# A minibinder against a bacterial integron gene cassette protein

The starting design was a 66-residue minibinder that lay with its helix and its second and third strands against the target, an integron gene cassette protein from bacteria. All structures here were computed, and every effect on binding is a prediction drawn from them rather than a measurement.

Target sequence: MDQTATIITAVSTPEYKKIVIETLQGLRYTADLACFESVYCFPKNFAEWQKVSIDSDSLALIWSSRFEVHGDQVIALSMKKEALSFQNQSASCS

Starting design: SPPEEEVDVTVEVEELDEVDGLKRYAITITITLKNGGQKTLRFYGRVKEEQLLKFIELMIQILLSQ

The binder's helix set Phe55, Leu58, Met59 and Ile62 around target Phe36, within a hydrophobic patch that included Val39, Tyr40, Ala76 and Leu77. On the third strand, binder Leu41 and Phe43 covered target His70, Asp72 and Gln73, while Arg46 lay along a target loop. Binder Asp20 and Arg24 formed salt bridges with target Arg66 and Glu68, respectively. This design served as the first running best.

## 1. Arg46Met and Glu57Gln

Predicted binding by the Arg46Met, Glu57Gln mutant trailed far behind that of the running best. Binder Arg46 had hydrogen-bonded to the backbone of target Ser65 and rested against Arg66, whereas Glu57, on the binder's helix, had no lasting contact. The mutant could not be placed reliably on the target. Methionine cannot donate that hydrogen bond, a plausible cause, though the replacements were not separated.

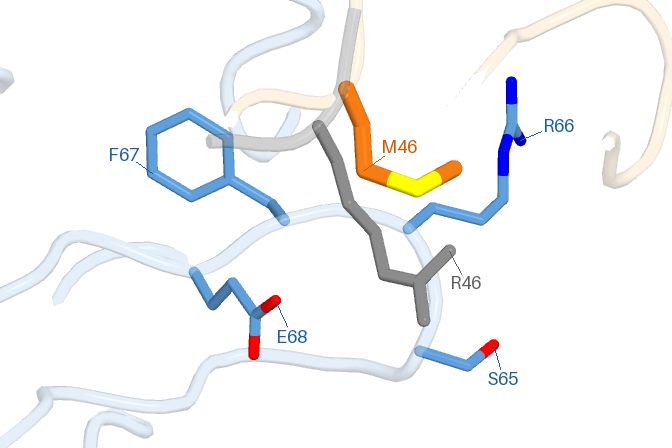
Arg46Met, with the old side chain in gray, the new one in orange, and target Ser65, Arg66, Phe67 and Glu68 in blue. Each close-up shows one of several predicted models, with close polar atoms joined by dashes; the description keeps to bonds found in a majority of the models.

## 2. Arg24Ala and Phe43Tyr

Adding Arg24Ala and Phe43Tyr to the binder was expected to make binding much weaker. These strand residues had supplied the salt bridge to target Glu68 and the packing against His70 and Gln73, respectively. No dependable arrangement of the complex emerged. Alanine removed the charge and tyrosine added a hydroxyl to a packed ring, so either could have contributed.

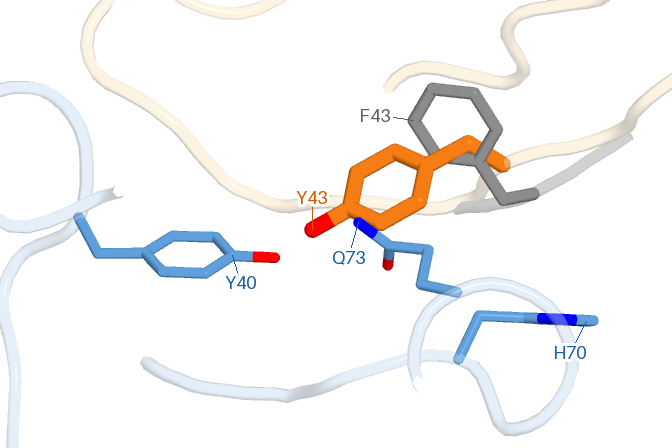
Phe43Tyr near target Tyr40, His70 and Gln73, with the mutant laid onto the earlier design's pose.

## 3. Arg46Gln and Gln66Asp

The modelled interaction made by the Arg46Gln, Gln66Asp mutant lost a great deal of strength against the running best. Both binder residues had hydrogen-bonded to the target's backbone, Arg46 at Ser65 and the terminal Gln66 at Ala76. The mutant's position was uncertain. A second setback on replacing Arg46 suggested that its long, charged side chain mattered, although aspartate also removed a hydrogen-bond donor.

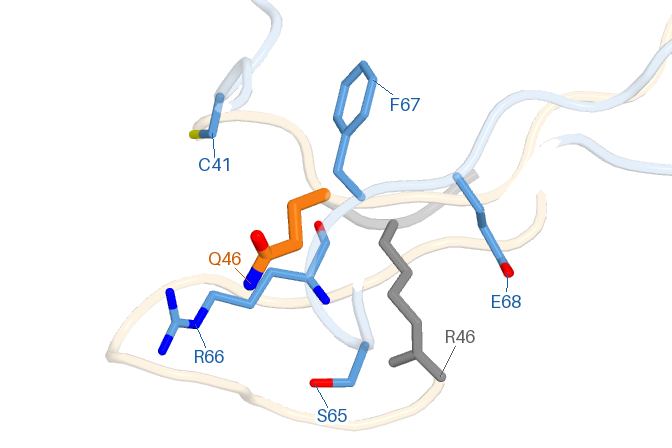
Arg46Gln beside target Cys41, Ser65, Arg66, Phe67 and Glu68.

## 4. Glu5Leu and Val7Lys

Computed binding by the Glu5Leu, Val7Lys mutant resembled that of the running best, and the pair was not kept. Neither position, in the binder's opening loop and first strand, engaged the target before or after. A backbone hydrogen bond between binder Ser65 and target Lys81 disappeared at no evident cost.

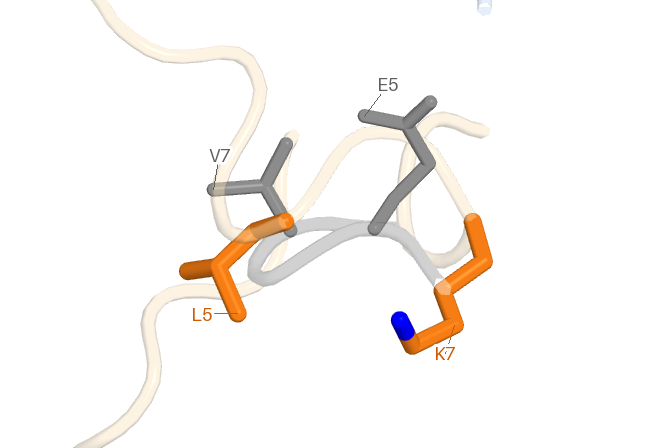
Glu5Leu and Val7Lys, with the old binder laid onto the new pose and no target residue near enough to draw.

## 5. Glu6Arg and Val19Asn

Adding Glu6Arg and Val19Asn was predicted to leave binding about the same, so the starting design stayed. On the binder's first strand, Val19 had only grazed target Ser65 and Arg66, and asparagine now hydrogen-bonded to that serine. Loop position 6 remained out of contact. Binder Arg46 gained a salt bridge with target Glu68, while the backbone bond from binder Ser65 to target Lys81 was lost. The new polar contacts may have done little more than replace interactions with water.

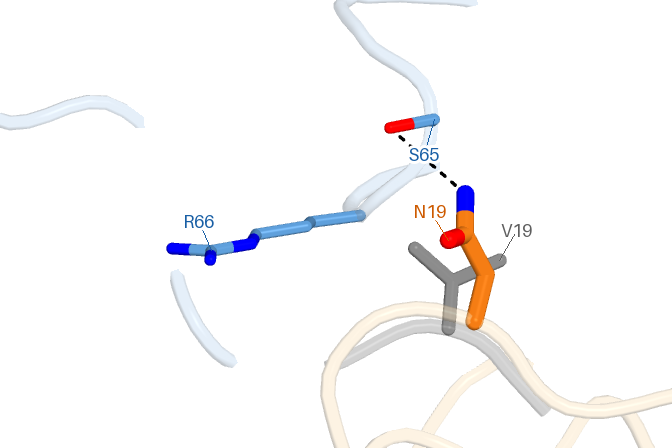
Val19Asn next to target Ser65 and Arg66.

## 6. Gln51Asn and Leu58Ile

The interaction made by the Gln51Asn, Leu58Ile mutant gained predicted strength over the running best, and both helix replacements were carried forward. Binder Asn51 touched target Val39 as glutamine had. Ile58 kept leucine's contacts with target Phe36 and Val39 and also reached Cys35, although the backbone bond from binder Ser65 to target Lys81 was again absent. Isoleucine, which branches closer to the backbone, may have fitted the patch better, but neither replacement was tested alone.

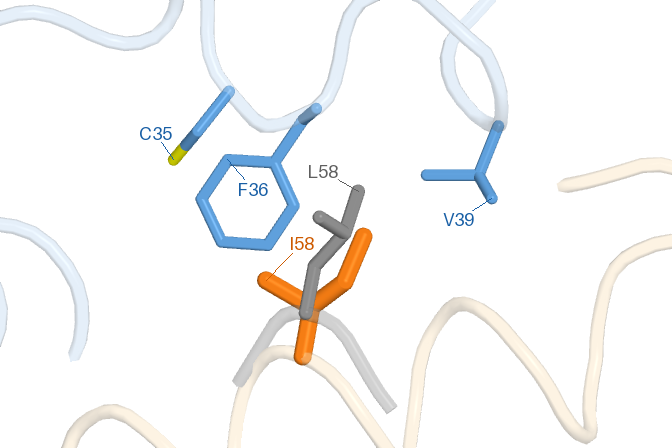
Leu58Ile against target Cys35, Phe36 and Val39.

## 7. Phe43Ser and Ile62Phe

Predicted binding by the Phe43Ser, Ile62Phe mutant fell far short of the running best. Binder Phe43 had leaned on target Gln73, and Ile62 had nestled among target Phe36, Ala76, Leu77 and Lys80. The mutant had no well-defined placement. Serine probably left a gap on the strand, and phenylalanine may have crowded a site that suited isoleucine.

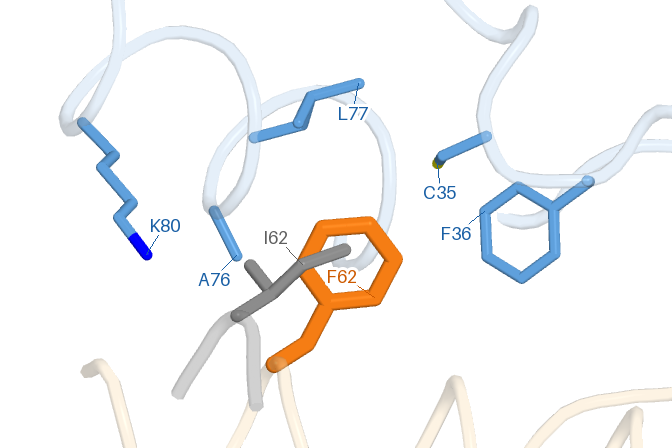
Ile62Phe among target Cys35, Phe36, Ala76, Leu77 and Lys80.

## 8. Phe55Leu and Glu57Leu

Adding Phe55Leu and Glu57Leu to the helix was expected to make binding tighter, and this mutant became the running best. Binder Leu55 met the same target residues as the phenylalanine had: Phe36, Val39 and Tyr40. Position 57 stayed off the interface, and binder Lys54 picked up a contact with target Ser38. The smaller side chain may have settled more easily into the patch, or the leucines may have favored the helix; the contacts did not decide between these.

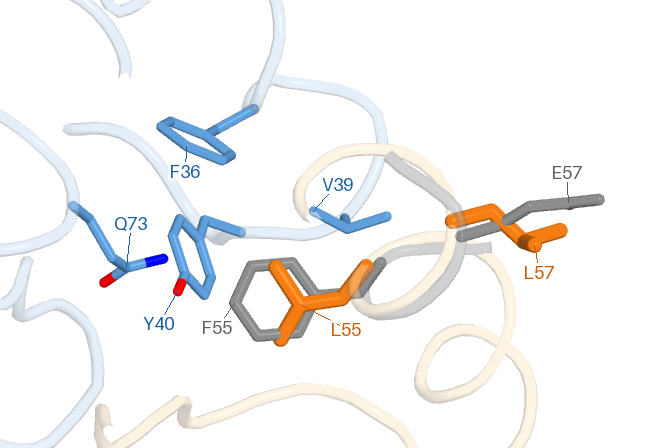
Phe55Leu and Glu57Leu with target Phe36, Val39, Tyr40 and Gln73.

## 9. Leu22Asp and Met59Gln

The computed interaction made by the Leu22Asp, Met59Gln mutant lost strength against the running best. On the binder's second strand, position 22 traded packing against target Cys41 and Arg66 for a salt bridge with Arg66. On the helix, position 59 traded packing against target Phe36 and Gln73 for a hydrogen bond to Gln73. Binder Asp20 lost its own salt bridge, and Lys54 its packing against target Ser38. The new polar bonds apparently did not repay the lost hydrophobic contact.

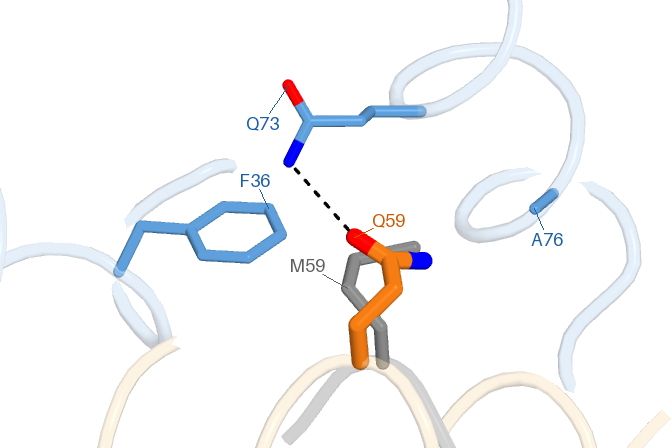
Met59Gln near target Phe36, Gln73 and Ala76.

## 10. Ser65Ala and Gln66Trp

Modelled binding by the Ser65Ala, Gln66Trp mutant trailed that of the running best. At the end of the binder's helix, alanine preserved serine's contact with target Lys80. Tryptophan lay against target Ala76 and Met79, whereas glutamine had touched Met79 and hydrogen-bonded to the Ala76 backbone. That bond may have been worth more than a large ring at the chain's end.

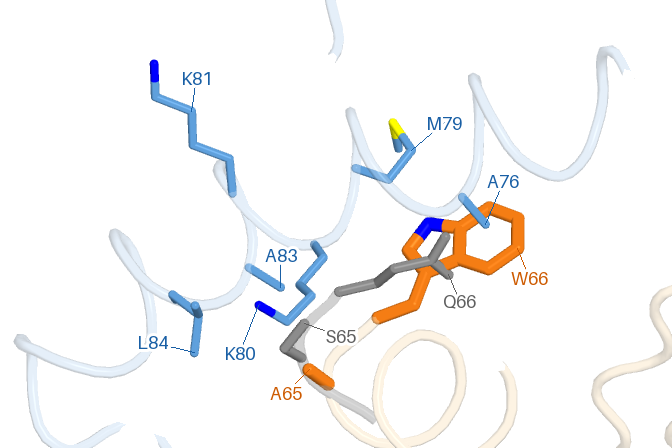
Gln66Trp and Ser65Ala with target residues including Ala76, Met79, Lys80 and Lys81.

## 11. Asp20Asn and Asn51Asp

Adding Asp20Asn and Asn51Asp made no appreciable difference to predicted binding, and neither was retained. Binder loop residue 20 gave up its salt bridge with target Arg66 and hydrogen-bonded to target Ser65 instead. On the helix, Asp51 still touched target Val39. The salt bridge therefore seemed replaceable.

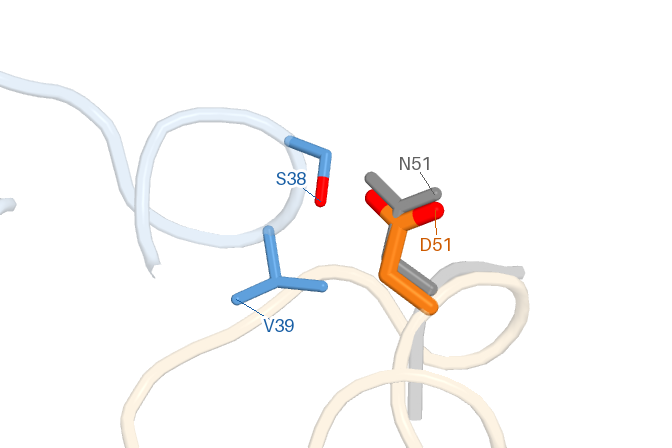
Asn51Asp beside target Ser38 and Val39.

## 12. Val19Leu and Ser65Asn

The interaction made by the Val19Leu, Ser65Asn mutant roughly kept the computed strength of the running best, without displacing it. Binder Leu19 made fuller contact with target Ser65 than valine had, while binder residue 65 let go of target Lys80. Binder Asp20 exchanged its salt bridge for hydrogen bonds to target Ser65 and Arg66, and binder Arg46 shifted from target Arg66 to Glu68. These peripheral gains and losses appeared to be minor or to cancel.

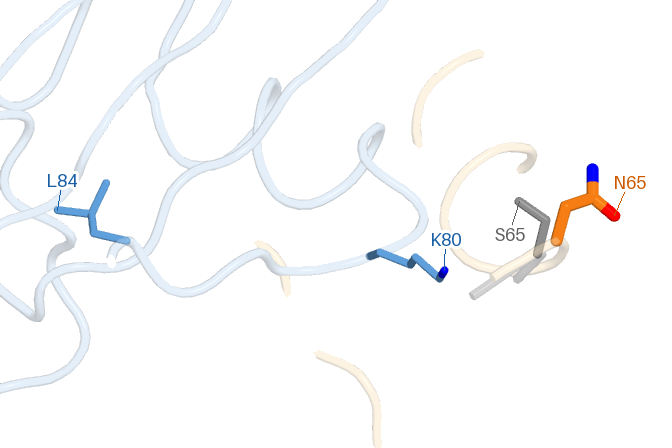
Binder Ser65Asn near target Lys80 and Leu84.

## 13. Arg24Gly and Leu41Met

Predicted binding by the Arg24Gly, Leu41Met mutant lagged far behind that of the running best. Glycine abolished the salt bridge and packing with target Glu68. Binder Met41 kept leucine's contact with target Asp72 and added Gln73, while binder Lys54 lost a hydrogen bond to target Ser38. As in mutant 2, losing Arg24 was a likely cause, and flexible glycine may also have loosened the strand.

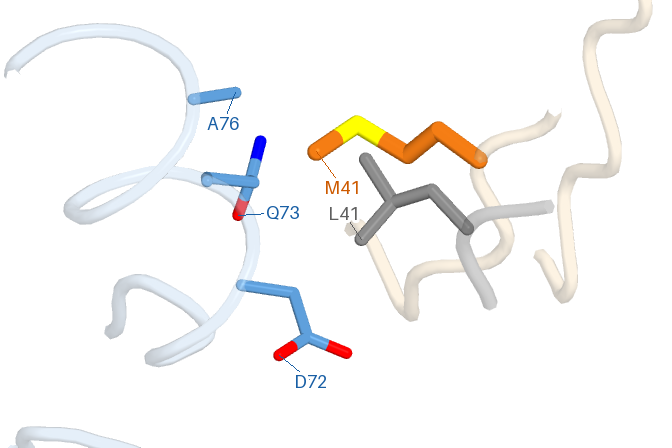
Leu41Met against target Asp72, Gln73 and Ala76.

## 14. Leu55Arg and Ile62Met

Adding Leu55Arg and Ile62Met was expected to weaken binding severely. Binder Leu55 had sat against target Phe36, Val39 and Tyr40, and Ile62 against Phe36, Ala76 and Leu77. The mutant complex was too uncertain for its contacts to be read. Burying arginine's charge in this hydrophobic patch would be costly, though the more flexible methionine could have added to the loss.

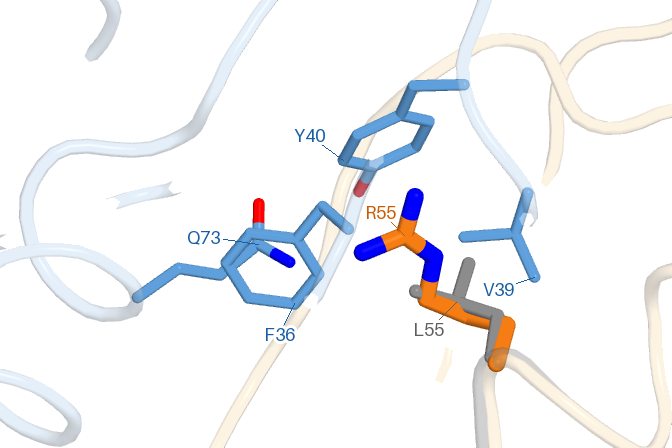
Leu55Arg with target Phe36, Val39, Tyr40 and Gln73, the mutant superimposed on the earlier design's pose.

## 15. Leu41Tyr and Tyr44Glu

The modelled interaction made by the Leu41Tyr, Tyr44Glu mutant was weaker than that of the running best. On the binder's third strand, Tyr41 failed to keep leucine's contact with target Asp72. Binder Tyr44 had rested on target His70, and glutamate instead brought a negative charge close to target Glu68. Lost packing and charge repulsion probably both played a part.

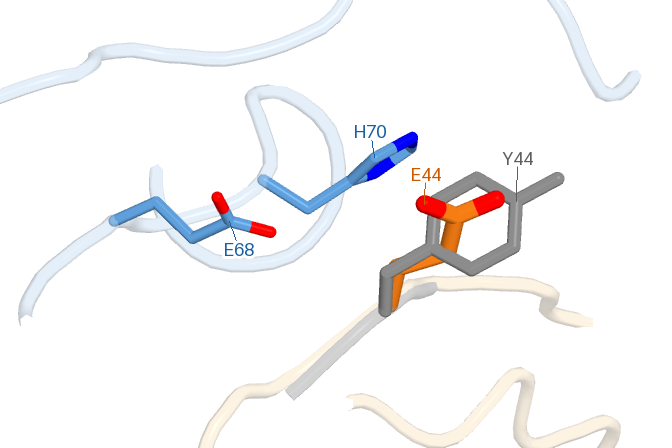
Tyr44Glu near target Glu68 and His70.

## 16. Val19Ile and Asn51Gln

Computed binding by the Val19Ile, Asn51Gln mutant was similar to that of the running best, which stayed in place. Binder Ile19 pressed more fully on target Ser65 than valine had, and the restored Gln51 maintained the contact with target Val39. This hinted that Leu58Ile had mattered more in mutant 6, although Val19Ile could have masked an effect here.

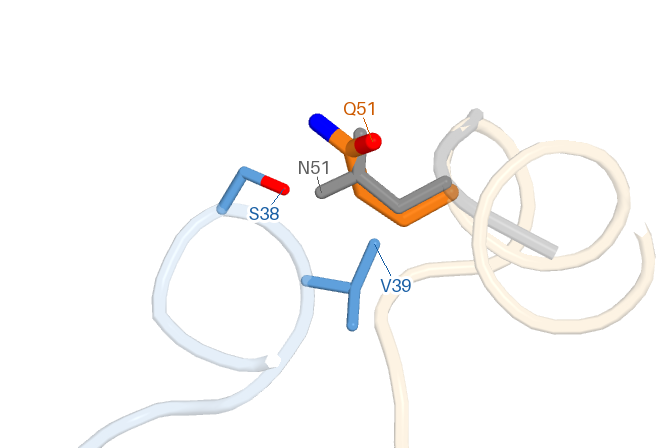
Asn51Gln next to target Ser38 and Val39.

## 17. Arg24Ile and Leu55Ala

Adding Arg24Ile and Leu55Ala was predicted to make binding far weaker, and no trustworthy placement was found. Isoleucine could not reproduce binder Arg24's salt bridge with target Glu68, and alanine was probably too short to cover target Phe36, Val39 and Tyr40 as leucine had. Either loss might have been enough.

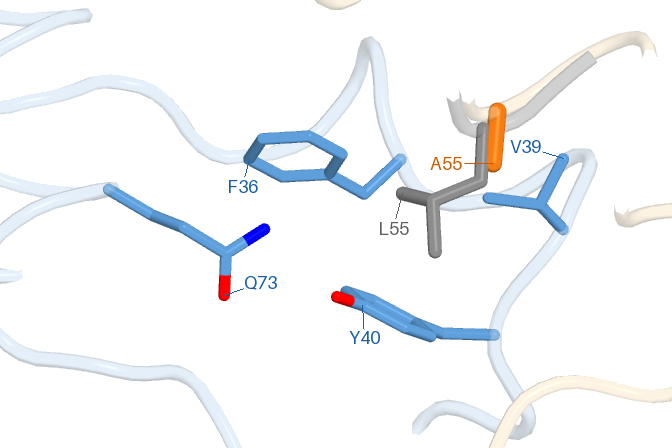
Leu55Ala with target Phe36, Val39, Tyr40 and Gln73, the mutant overlaid on the earlier design's pose.

## 18. Leu33Tyr and Gln61Asp

The interaction made by the Leu33Tyr, Gln61Asp mutant gained predicted strength over the running best, and both replacements were kept. Position 33, on the binder's second strand, stayed clear of the target. On the helix, Gln61 had made no lasting contact, whereas Asp61 brushed target Lys80, and binder Ile62 now leaned on that lysine too. Attraction between opposite charges may have helped, but such small contact changes did not fully explain the gain or exclude a role for Tyr33.

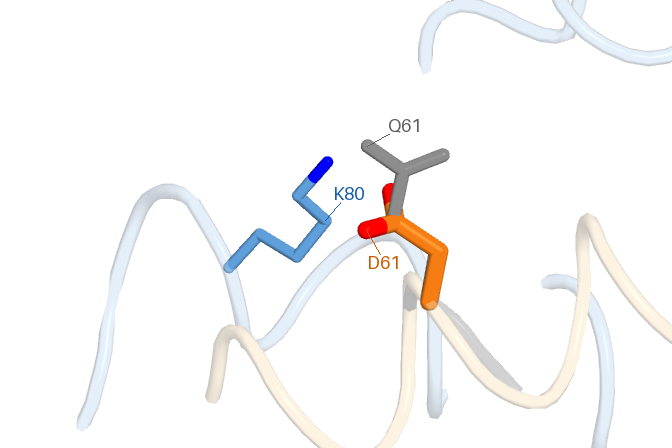
Gln61Asp beside target Lys80.

## The resulting design

Mutant 18 was the overall best, with predicted binding far better than the start's and a confidently modelled interface. It carried Leu33Tyr, Gln51Asn, Phe55Leu, Glu57Leu, Leu58Ile and Gln61Asp.

Final design: SPPEEEVDVTVEVEELDEVDGLKRYAITITITYKNGGQKTLRFYGRVKEENLLKLILIMIDILLSQ

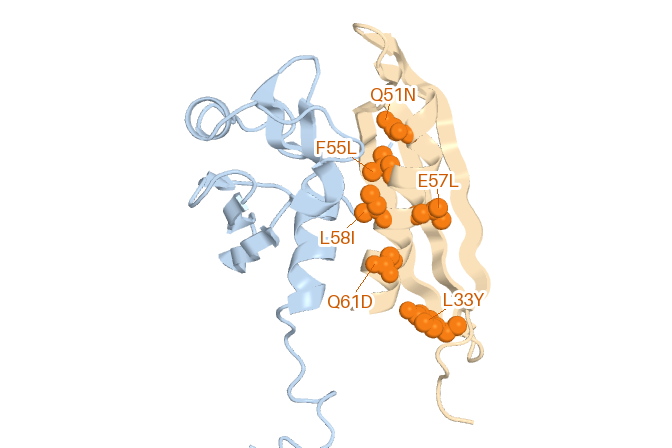
The whole final complex, with the target in pale blue, the binder in pale orange, and side chains that differ from the start as orange spheres.

## What this target wants from a binder

The predictions favored a helix presenting medium-sized hydrophobic side chains to the patch around target Phe36: binder Leu55, Ile58, Met59 and Ile62. Beside it, they favored strands with hydrophobic Leu22, Leu41 and Val47, and aromatic Phe43 and Tyr44 over target His70. They also favored arginine at binder position 24, paired with target Glu68, and at 46, along target Arg66; every mutant lacking either fared far worse. Because replacements came in pairs, and Val47 was never varied, these individual roles remained inferences.

At the edges, the favored design had a hydrogen-bond donor at binder position 66 for the target Ala76 backbone, and an acid at 61 near target Lys80. Binder positions 19, 20 and 51 tolerated the replacements tried, and extra contacts at 19 brought no evident gain.

The predictions argued against a charged or very small residue at binder position 55, polar residues in place of the packing at 22, 43 and 59, bulky rings at 41, 62 and 66, and a negative charge at 44 facing target Glu68.